# Side-chain swaps in a minibinder against a DUF192 protein

The starting design is a mostly helical, 73-residue minibinder that lays one short strand alongside a strand of its target, a DUF192 domain-containing protein from Burkholderiales.

Target sequence: MHKSRFIHRIALAFVLASSNAAWAAQPEVNTGLPLVRLQIDGHTLTAEVASTPEQQQTGLMNRRSLPANRGMVFVFAESQPVCMWMKNTLIALSVAFITTDGRIVNIADMQPQTEDVHCGQTDVRYALETPLHWFAQHGIRPGARVLGLPAPSR

Starting design: MLPIINKVGNAGIMTHSTFKALAEEILENSHYLTPEERKEAEELVRRSKMGEYDAELAETAFRLAKKIYEEAQ

Modelled complex:
Amino acid sequence: MHKSRFIHRIALAFVLASSNAAWAAQPEVNTGLPLVRLQIDGHTLTAEVASTPEQQQTGLMNRRSLPANRGMVFVFAESQPVCMWMKNTLIALSVAFITTDGRIVNIADMQPQTEDVHCGQTDVRYALETPLHWFAQHGIRPGARVLGLPAPSR
Amino acid sequence: MLPIINKVGNAGIMTHSTFKALAEEILENSHYLTPEERKEAEELVRRSKMGEYDAELAETAFRLAKKIYEEAQ
């Protein structure tokens, strides 16, 4: 009885220690964000909404995949210059920089784990991240309007 | 140690408020920088206090923050 319980305790402790080490080492990932449906040139995307500084700082970091019609919309406190880089982002993304009235200013394709800086070419109120080439695959170009964006002031 | 430099190095987004905080932390840690880079850090803070922020300032701040992060390891 003691030997069998000792073996179970060692196996359980090993599993718990592995779980604790994995849990303690697990990188930060956004969870529980609100969802919105966006429409651009008749194409629909379901986006997680990152509106707080903490949510925006985490972004899509440490995600191992992103479904084809999923993205993340960043809602900034004011129209301003915004720049991004992909140092801790594991998946390739495209980003659209979007004005307060919902117009795409510019689109950038971003390689994972790079330190290249990508900026909106004007002040922007939103940024929308998608799977790489999602905009190009749908024929979406700068000047297109994004419908369904969260209201900027609340 | 380096709360904002570590966050920017991991987070991947720069806004005006992040830039202002980062510029101050870069200057506070400018002992990791060359004399020329330290002058750049002083210029970041000076322009930040004047309310300036653009893509060029963000790129300089990223570069100096990366240098400090690497030297502080």

All structures and effects described here come from a structural model, so they are plausible predictions that no experiment has checked.

The binder's Gly12 and Met14 form backbone hydrogen bonds with the target's Trp85 and Cys83. Between them, binder Ile13 rests in a hydrophobic patch made of target Phe74, Phe76, Val82 and Met84. The binder's fourth helix covers a neighbouring surface that includes target Trp85, Val117 and Cys119.

Each design makes one swap in the current lead, the best design so far, and is compared with it. The starting design is the first to hold that role.

## Lys66Arg

Q: What happens when Lys66, in the binder's fourth helix, becomes arginine?

A: Predicted binding is about the same, so the current lead stays. Both positively charged side chains form a salt bridge with target Glu115. Arginine also reaches target Trp85, with no evident benefit.

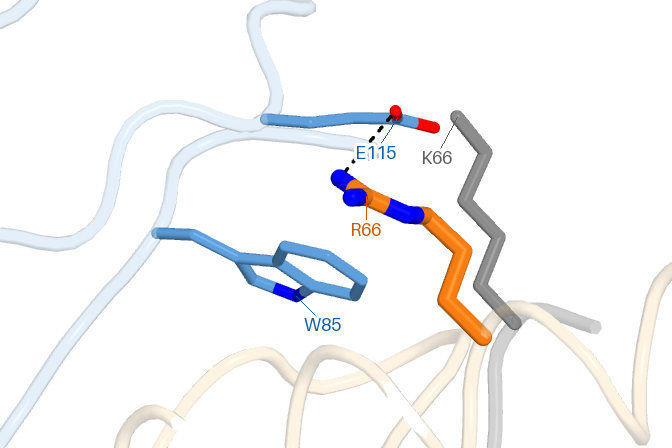
Lys66Arg beside target Trp85 and Glu115, with the old side chain in gray, the new one in orange and target residues in blue. In every panel, a dashed line is a polar contact in that particular model; only those that persist from model to model count as bonds in the text.

## Tyr53Leu

Q: How does leucine compare with Tyr53, in the loop before the binder's fourth helix?

A: Predicted binding is far stronger, and this design becomes the current lead. Tyrosine lies against target Pro81 and hydrogen-bonds to its backbone. Leucine gives up that bond but touches both Pro81 and Cys83, suggesting that a compact, branched side chain suits this nonpolar spot.

Contacts also shift elsewhere and may contribute. The binder's first helix picks up target Trp23, Ala24 and Ala25, while binder Lys66 loses its salt bridge.

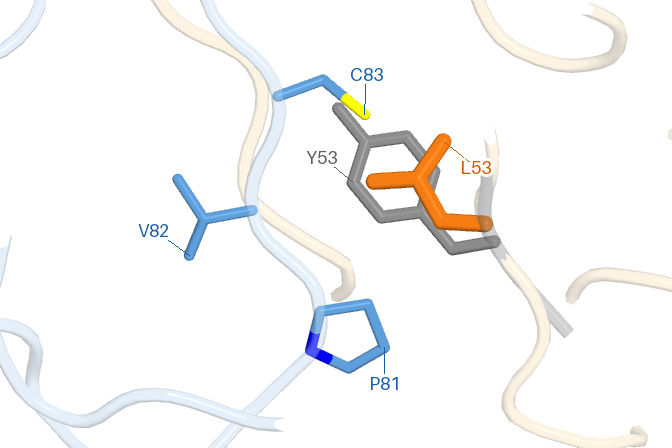
Tyr53Leu near target Pro81, Val82 and Cys83, with the old binder laid onto the new pose.

## Lys7Tyr

Q: What does tyrosine do in place of Lys7, in the binder's first helix?

A: It is predicted to weaken binding, so lysine stays. Either residue rests against target Gln57, but with tyrosine the helix loses its contacts with target Trp23, Ala24 and Ala25, while gaining a hydrogen bond to Asn88. The rigid ring may change how the helix sits.

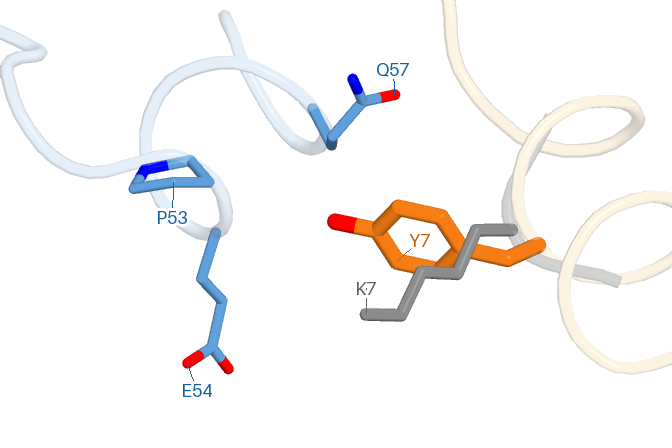
Lys7Tyr with target Pro53, Glu54 and Gln57.

## Asn10Asp

Q: What if Asn10, at the end of the binder's first helix, becomes a negatively charged aspartate?

A: The swap is predicted to be tolerated, and the current lead is unchanged. Aspartate keeps the hydrogen bond to the backbone of target Ala25 but drops asparagine's contacts with Ala24 and Gln26, which therefore seem to matter little.

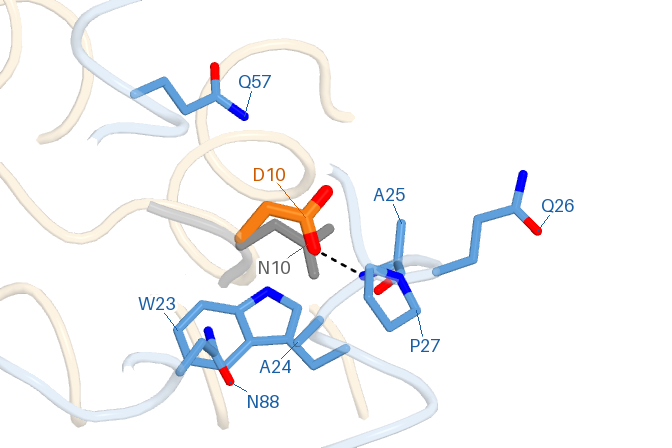
Asn10Asp among target residues including Ala24, Ala25 and Gln26.

## Met14Gln

Q: How does the design fare with glutamine replacing Met14 in the binder's strand?

A: It is predicted to bind more weakly, and methionine is kept. The backbone pairing with target Cys83 survives, so the direct contact does not explain the result. Elsewhere, binder Asn10 loses its hydrogen bond to target Ala25, and binder Glu59 gains one to target Val117. Possibly a polar amide is less comfortable here than methionine's nonpolar chain.

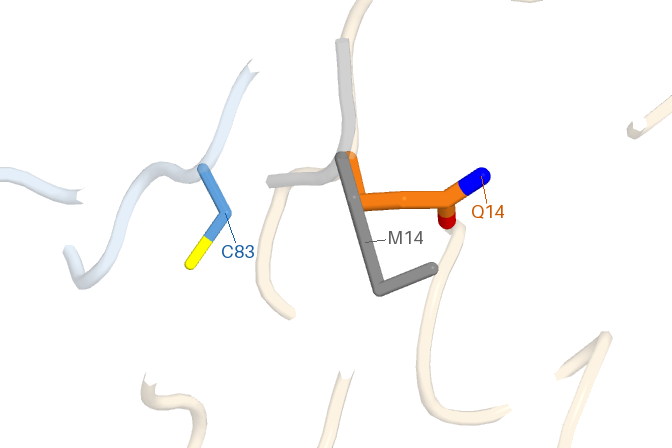
Met14Gln next to target Cys83.

## Gly9Leu

Q: What follows when Gly9, in the binder's first helix, becomes leucine?

A: The design is predicted to bind more tightly and takes over as the current lead. Glycine only grazes target Trp23, Ala24, Lys87 and Asn88, and leucine merely brushes the last two, so the gain is probably indirect.

Binder Val8 now meets target Trp85 and binder Lys66 regains its salt bridge, while contacts with target Trp23 through Ala25 disappear. Leucine favors helices much more than glycine does and may steady this one.

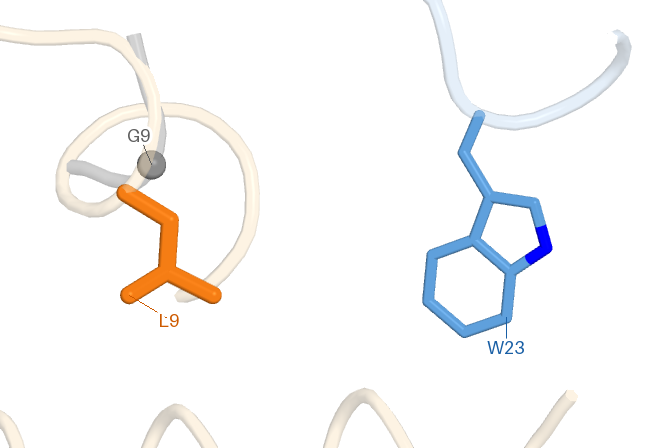
Gly9Leu shown with target Trp23.

## Ala11Ser

Q: What is the effect of serine at Ala11, in the loop leading into the binder's strand?

A: Predicted binding hardly moves, so alanine remains. Serine preserves the hydrogen bond from its backbone to target Trp85. Alanine's packing against target Gln57 goes, as does binder Gly12's bond to that residue, hinting that these contacts are dispensable.

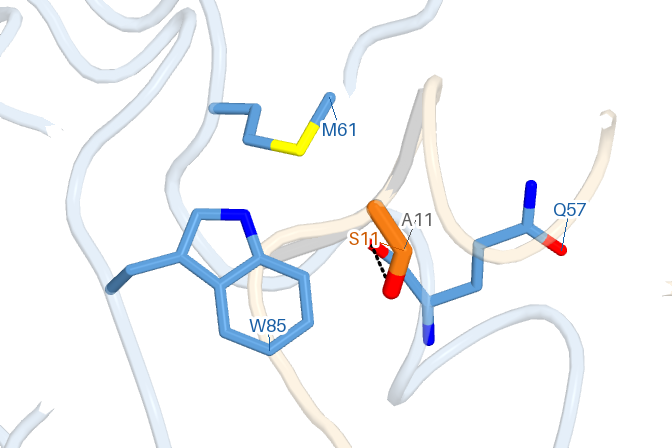
Ala11Ser with target Gln57, Met61 and Trp85.

## Ala55Trp

Q: What happens when Ala55, early in the binder's fourth helix, becomes tryptophan?

A: This swap is predicted to be damaging and is not kept. Both residues touch target Val117, and the much larger ring finds no additional partner. The contacts reveal no clear cause, though tryptophan may be too bulky to sit easily here.

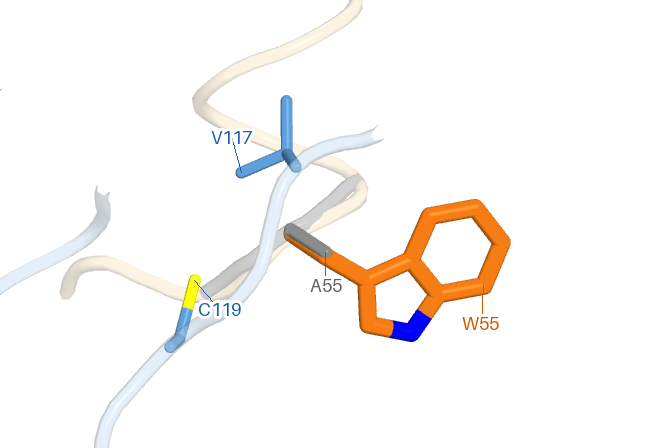
Ala55Trp beside target Val117 and Cys119.

## Ile13Phe

Q: How does phenylalanine compare with Ile13 in the binder's strand?

A: The two are predicted to bind about equally, and isoleucine stays. Phenylalanine retains target Gln56, Phe76 and Met84 but loses Phe74 and Val82. The patch appears able to accept an aromatic ring in place of a branched chain.

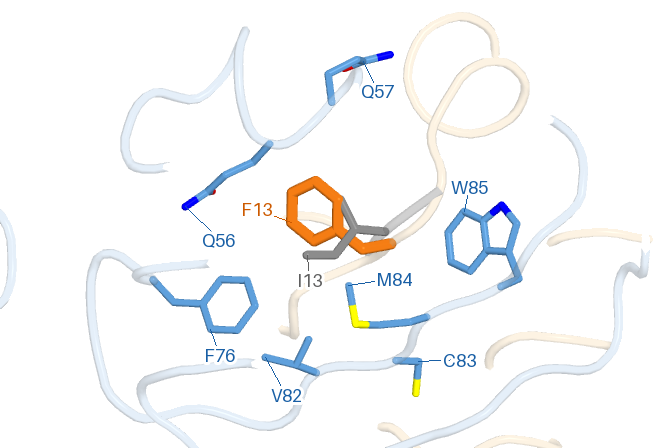
Ile13Phe among target residues including Gln56, Phe76, Val82 and Met84.

## Phe62Tyr

Q: What if Phe62, in the binder's fourth helix, gains a hydroxyl to become tyrosine?

A: Predicted binding is essentially unchanged, and the current lead holds. The ring still lies on target Trp85, trading contact with Val117 for a hydrogen bond to Lys87. Losses elsewhere, including binder Lys66's salt bridge, may offset the new bond.

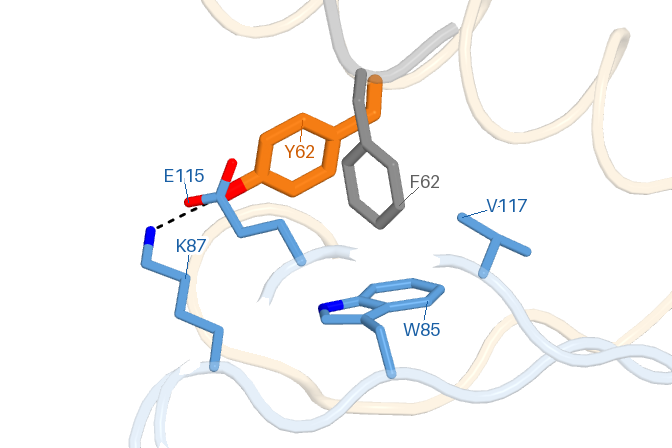
Phe62Tyr with target Trp85, Lys87, Glu115 and Val117.

## Ile13Val

Q: What comes of shortening the binder's Ile13 to valine?

A: Valine is predicted to be tolerated, without displacing the current lead. Like phenylalanine, it touches target Gln56, Phe76 and Met84 and lets go of Phe74 and Val82. Covering part of the hydrophobic patch seems to be enough.

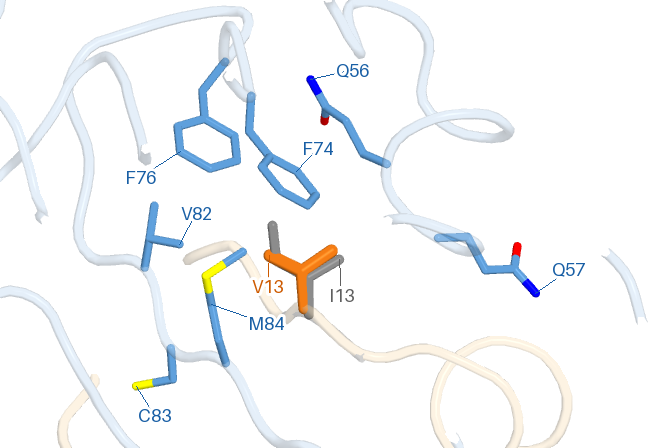
Ile13Val with target residues including Phe74, Phe76, Val82 and Met84.

## Phe62Leu

Q: How does the design fare with leucine in place of the binder's Phe62?

A: The swap is predicted to strengthen binding and joins the current lead. Leucine keeps the contact with target Trp85 and loses the one with Val117. The binder also sheds its salt bridge to target Glu115 and some contact with Gln57.

These losses do not account for the gain. Since phenylalanine and tyrosine perform alike, a smaller, nonaromatic side chain may simply settle more easily against the tryptophan.

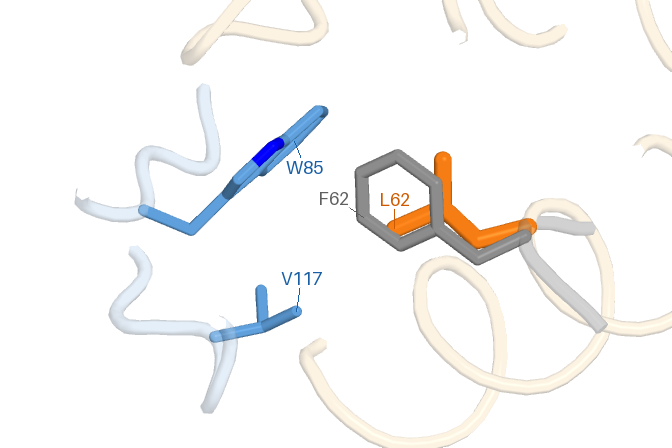
Phe62Leu beside target Trp85 and Val117.

## Ile13Leu

Q: What happens when the binder's Ile13 becomes its isomer, leucine?

A: Predicted binding stays level, so isoleucine is retained. Leucine exchanges target Phe74 and Val82 for Gln56. Every residue tried here touches target Phe76 and Met84, which suggests that these form the heart of the patch.

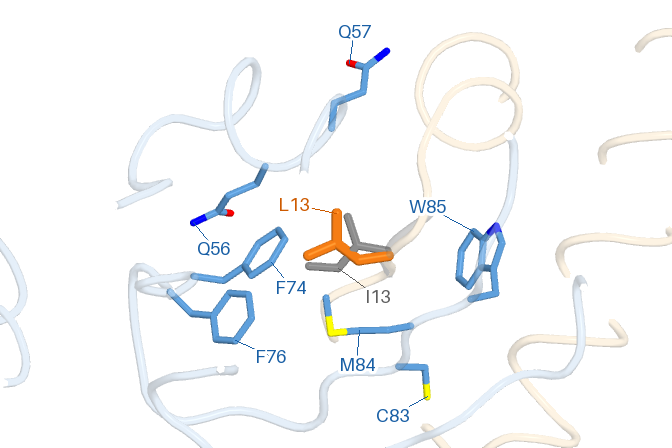
Ile13Leu with target residues including Gln56, Phe74, Phe76 and Met84.

## Ala55Pro

Q: What does proline do in place of the binder's Ala55?

A: It is predicted to be neutral, and alanine stays. Proline maintains the contact with target Val117 and adds Cys119. Although it often disrupts helices, proline is compact and commonly fits in a first turn, which may explain why it is accepted where tryptophan is not.

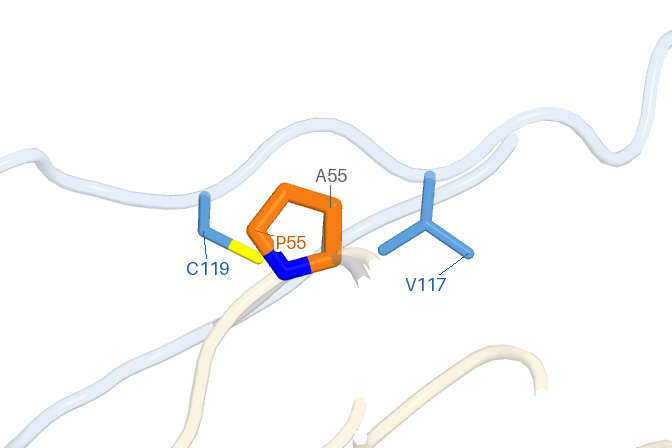
Ala55Pro next to target Val117 and Cys119.

## Asn10Thr

Q: How does threonine compare with the binder's Asn10?

A: There is little predicted difference in binding, and the current lead stands. In this lead, asparagine only skims target Gln57, Met61 and Lys87. Threonine hydrogen-bonds to Gln57, as does the backbone of binder Lys7, but binder Leu9 loses its backbone bond to target Lys87. The changes may roughly cancel.

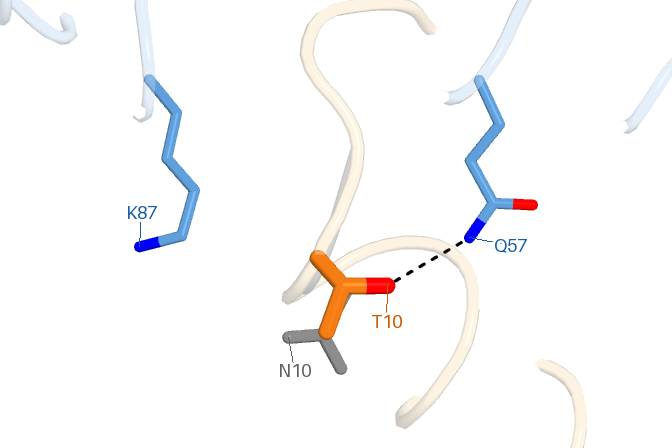
Asn10Thr with target Gln57 and Lys87.

## Glu59Met

Q: What if Glu59, in the binder's fourth helix, becomes an uncharged methionine?

A: The design is predicted to bind about as tightly as before, so glutamate is kept. Both side chains lean on target Val117, suggesting that this contact uses their nonpolar portions and depends little on charge.

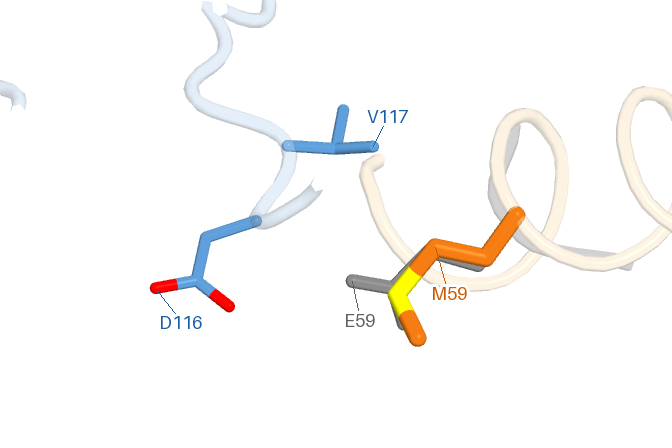
Glu59Met beside target Asp116 and Val117.

## Gly9Leu/Tyr53Leu/Phe62Leu

The best design overall carries Gly9Leu/Tyr53Leu/Phe62Leu. It is predicted to bind far more tightly than the starting design, and its interface is modelled with confidence.

Final design: MLPIINKVLNAGIMTHSTFKALAEEILENSHYLTPEERKEAEELVRRSKMGELDAELAETALRLAKKIYEEAQ

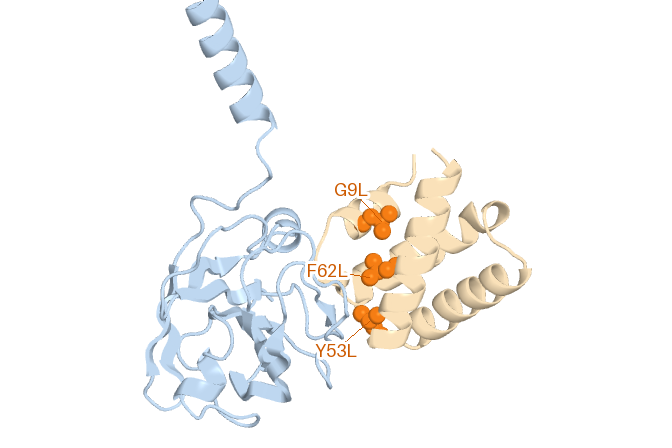
The whole final complex, with the target in pale blue, the binder in pale orange and the Gly9Leu/Tyr53Leu/Phe62Leu side chains as orange spheres.

## What this target wants from a binder

The predictions favor backbone pairing surrounded by nonpolar side chains of moderate size. Binder Gly12, Met14 and His16 pair with target Trp85, Cys83 and Pro81. Binder position 13 covers target Phe76 and Met84 about equally well with isoleucine, valine, leucine or phenylalanine.

Leucine is favored at binder position 53, against target Pro81 and Cys83, where it brings the largest predicted gain. It is also preferred at position 62, against target Trp85, and at position 9, where it may support the helix. Position 55, facing target Val117, suits a compact residue such as alanine or proline.

The predictions argue against tryptophan at binder position 55, tyrosine at 7 and glutamine at 14, where methionine rests on target Trp85 in the final design. New side-chain hydrogen bonds from positions 10 and 62 bring no predicted advantage, so nonpolar fit appears to matter more than added polar contacts.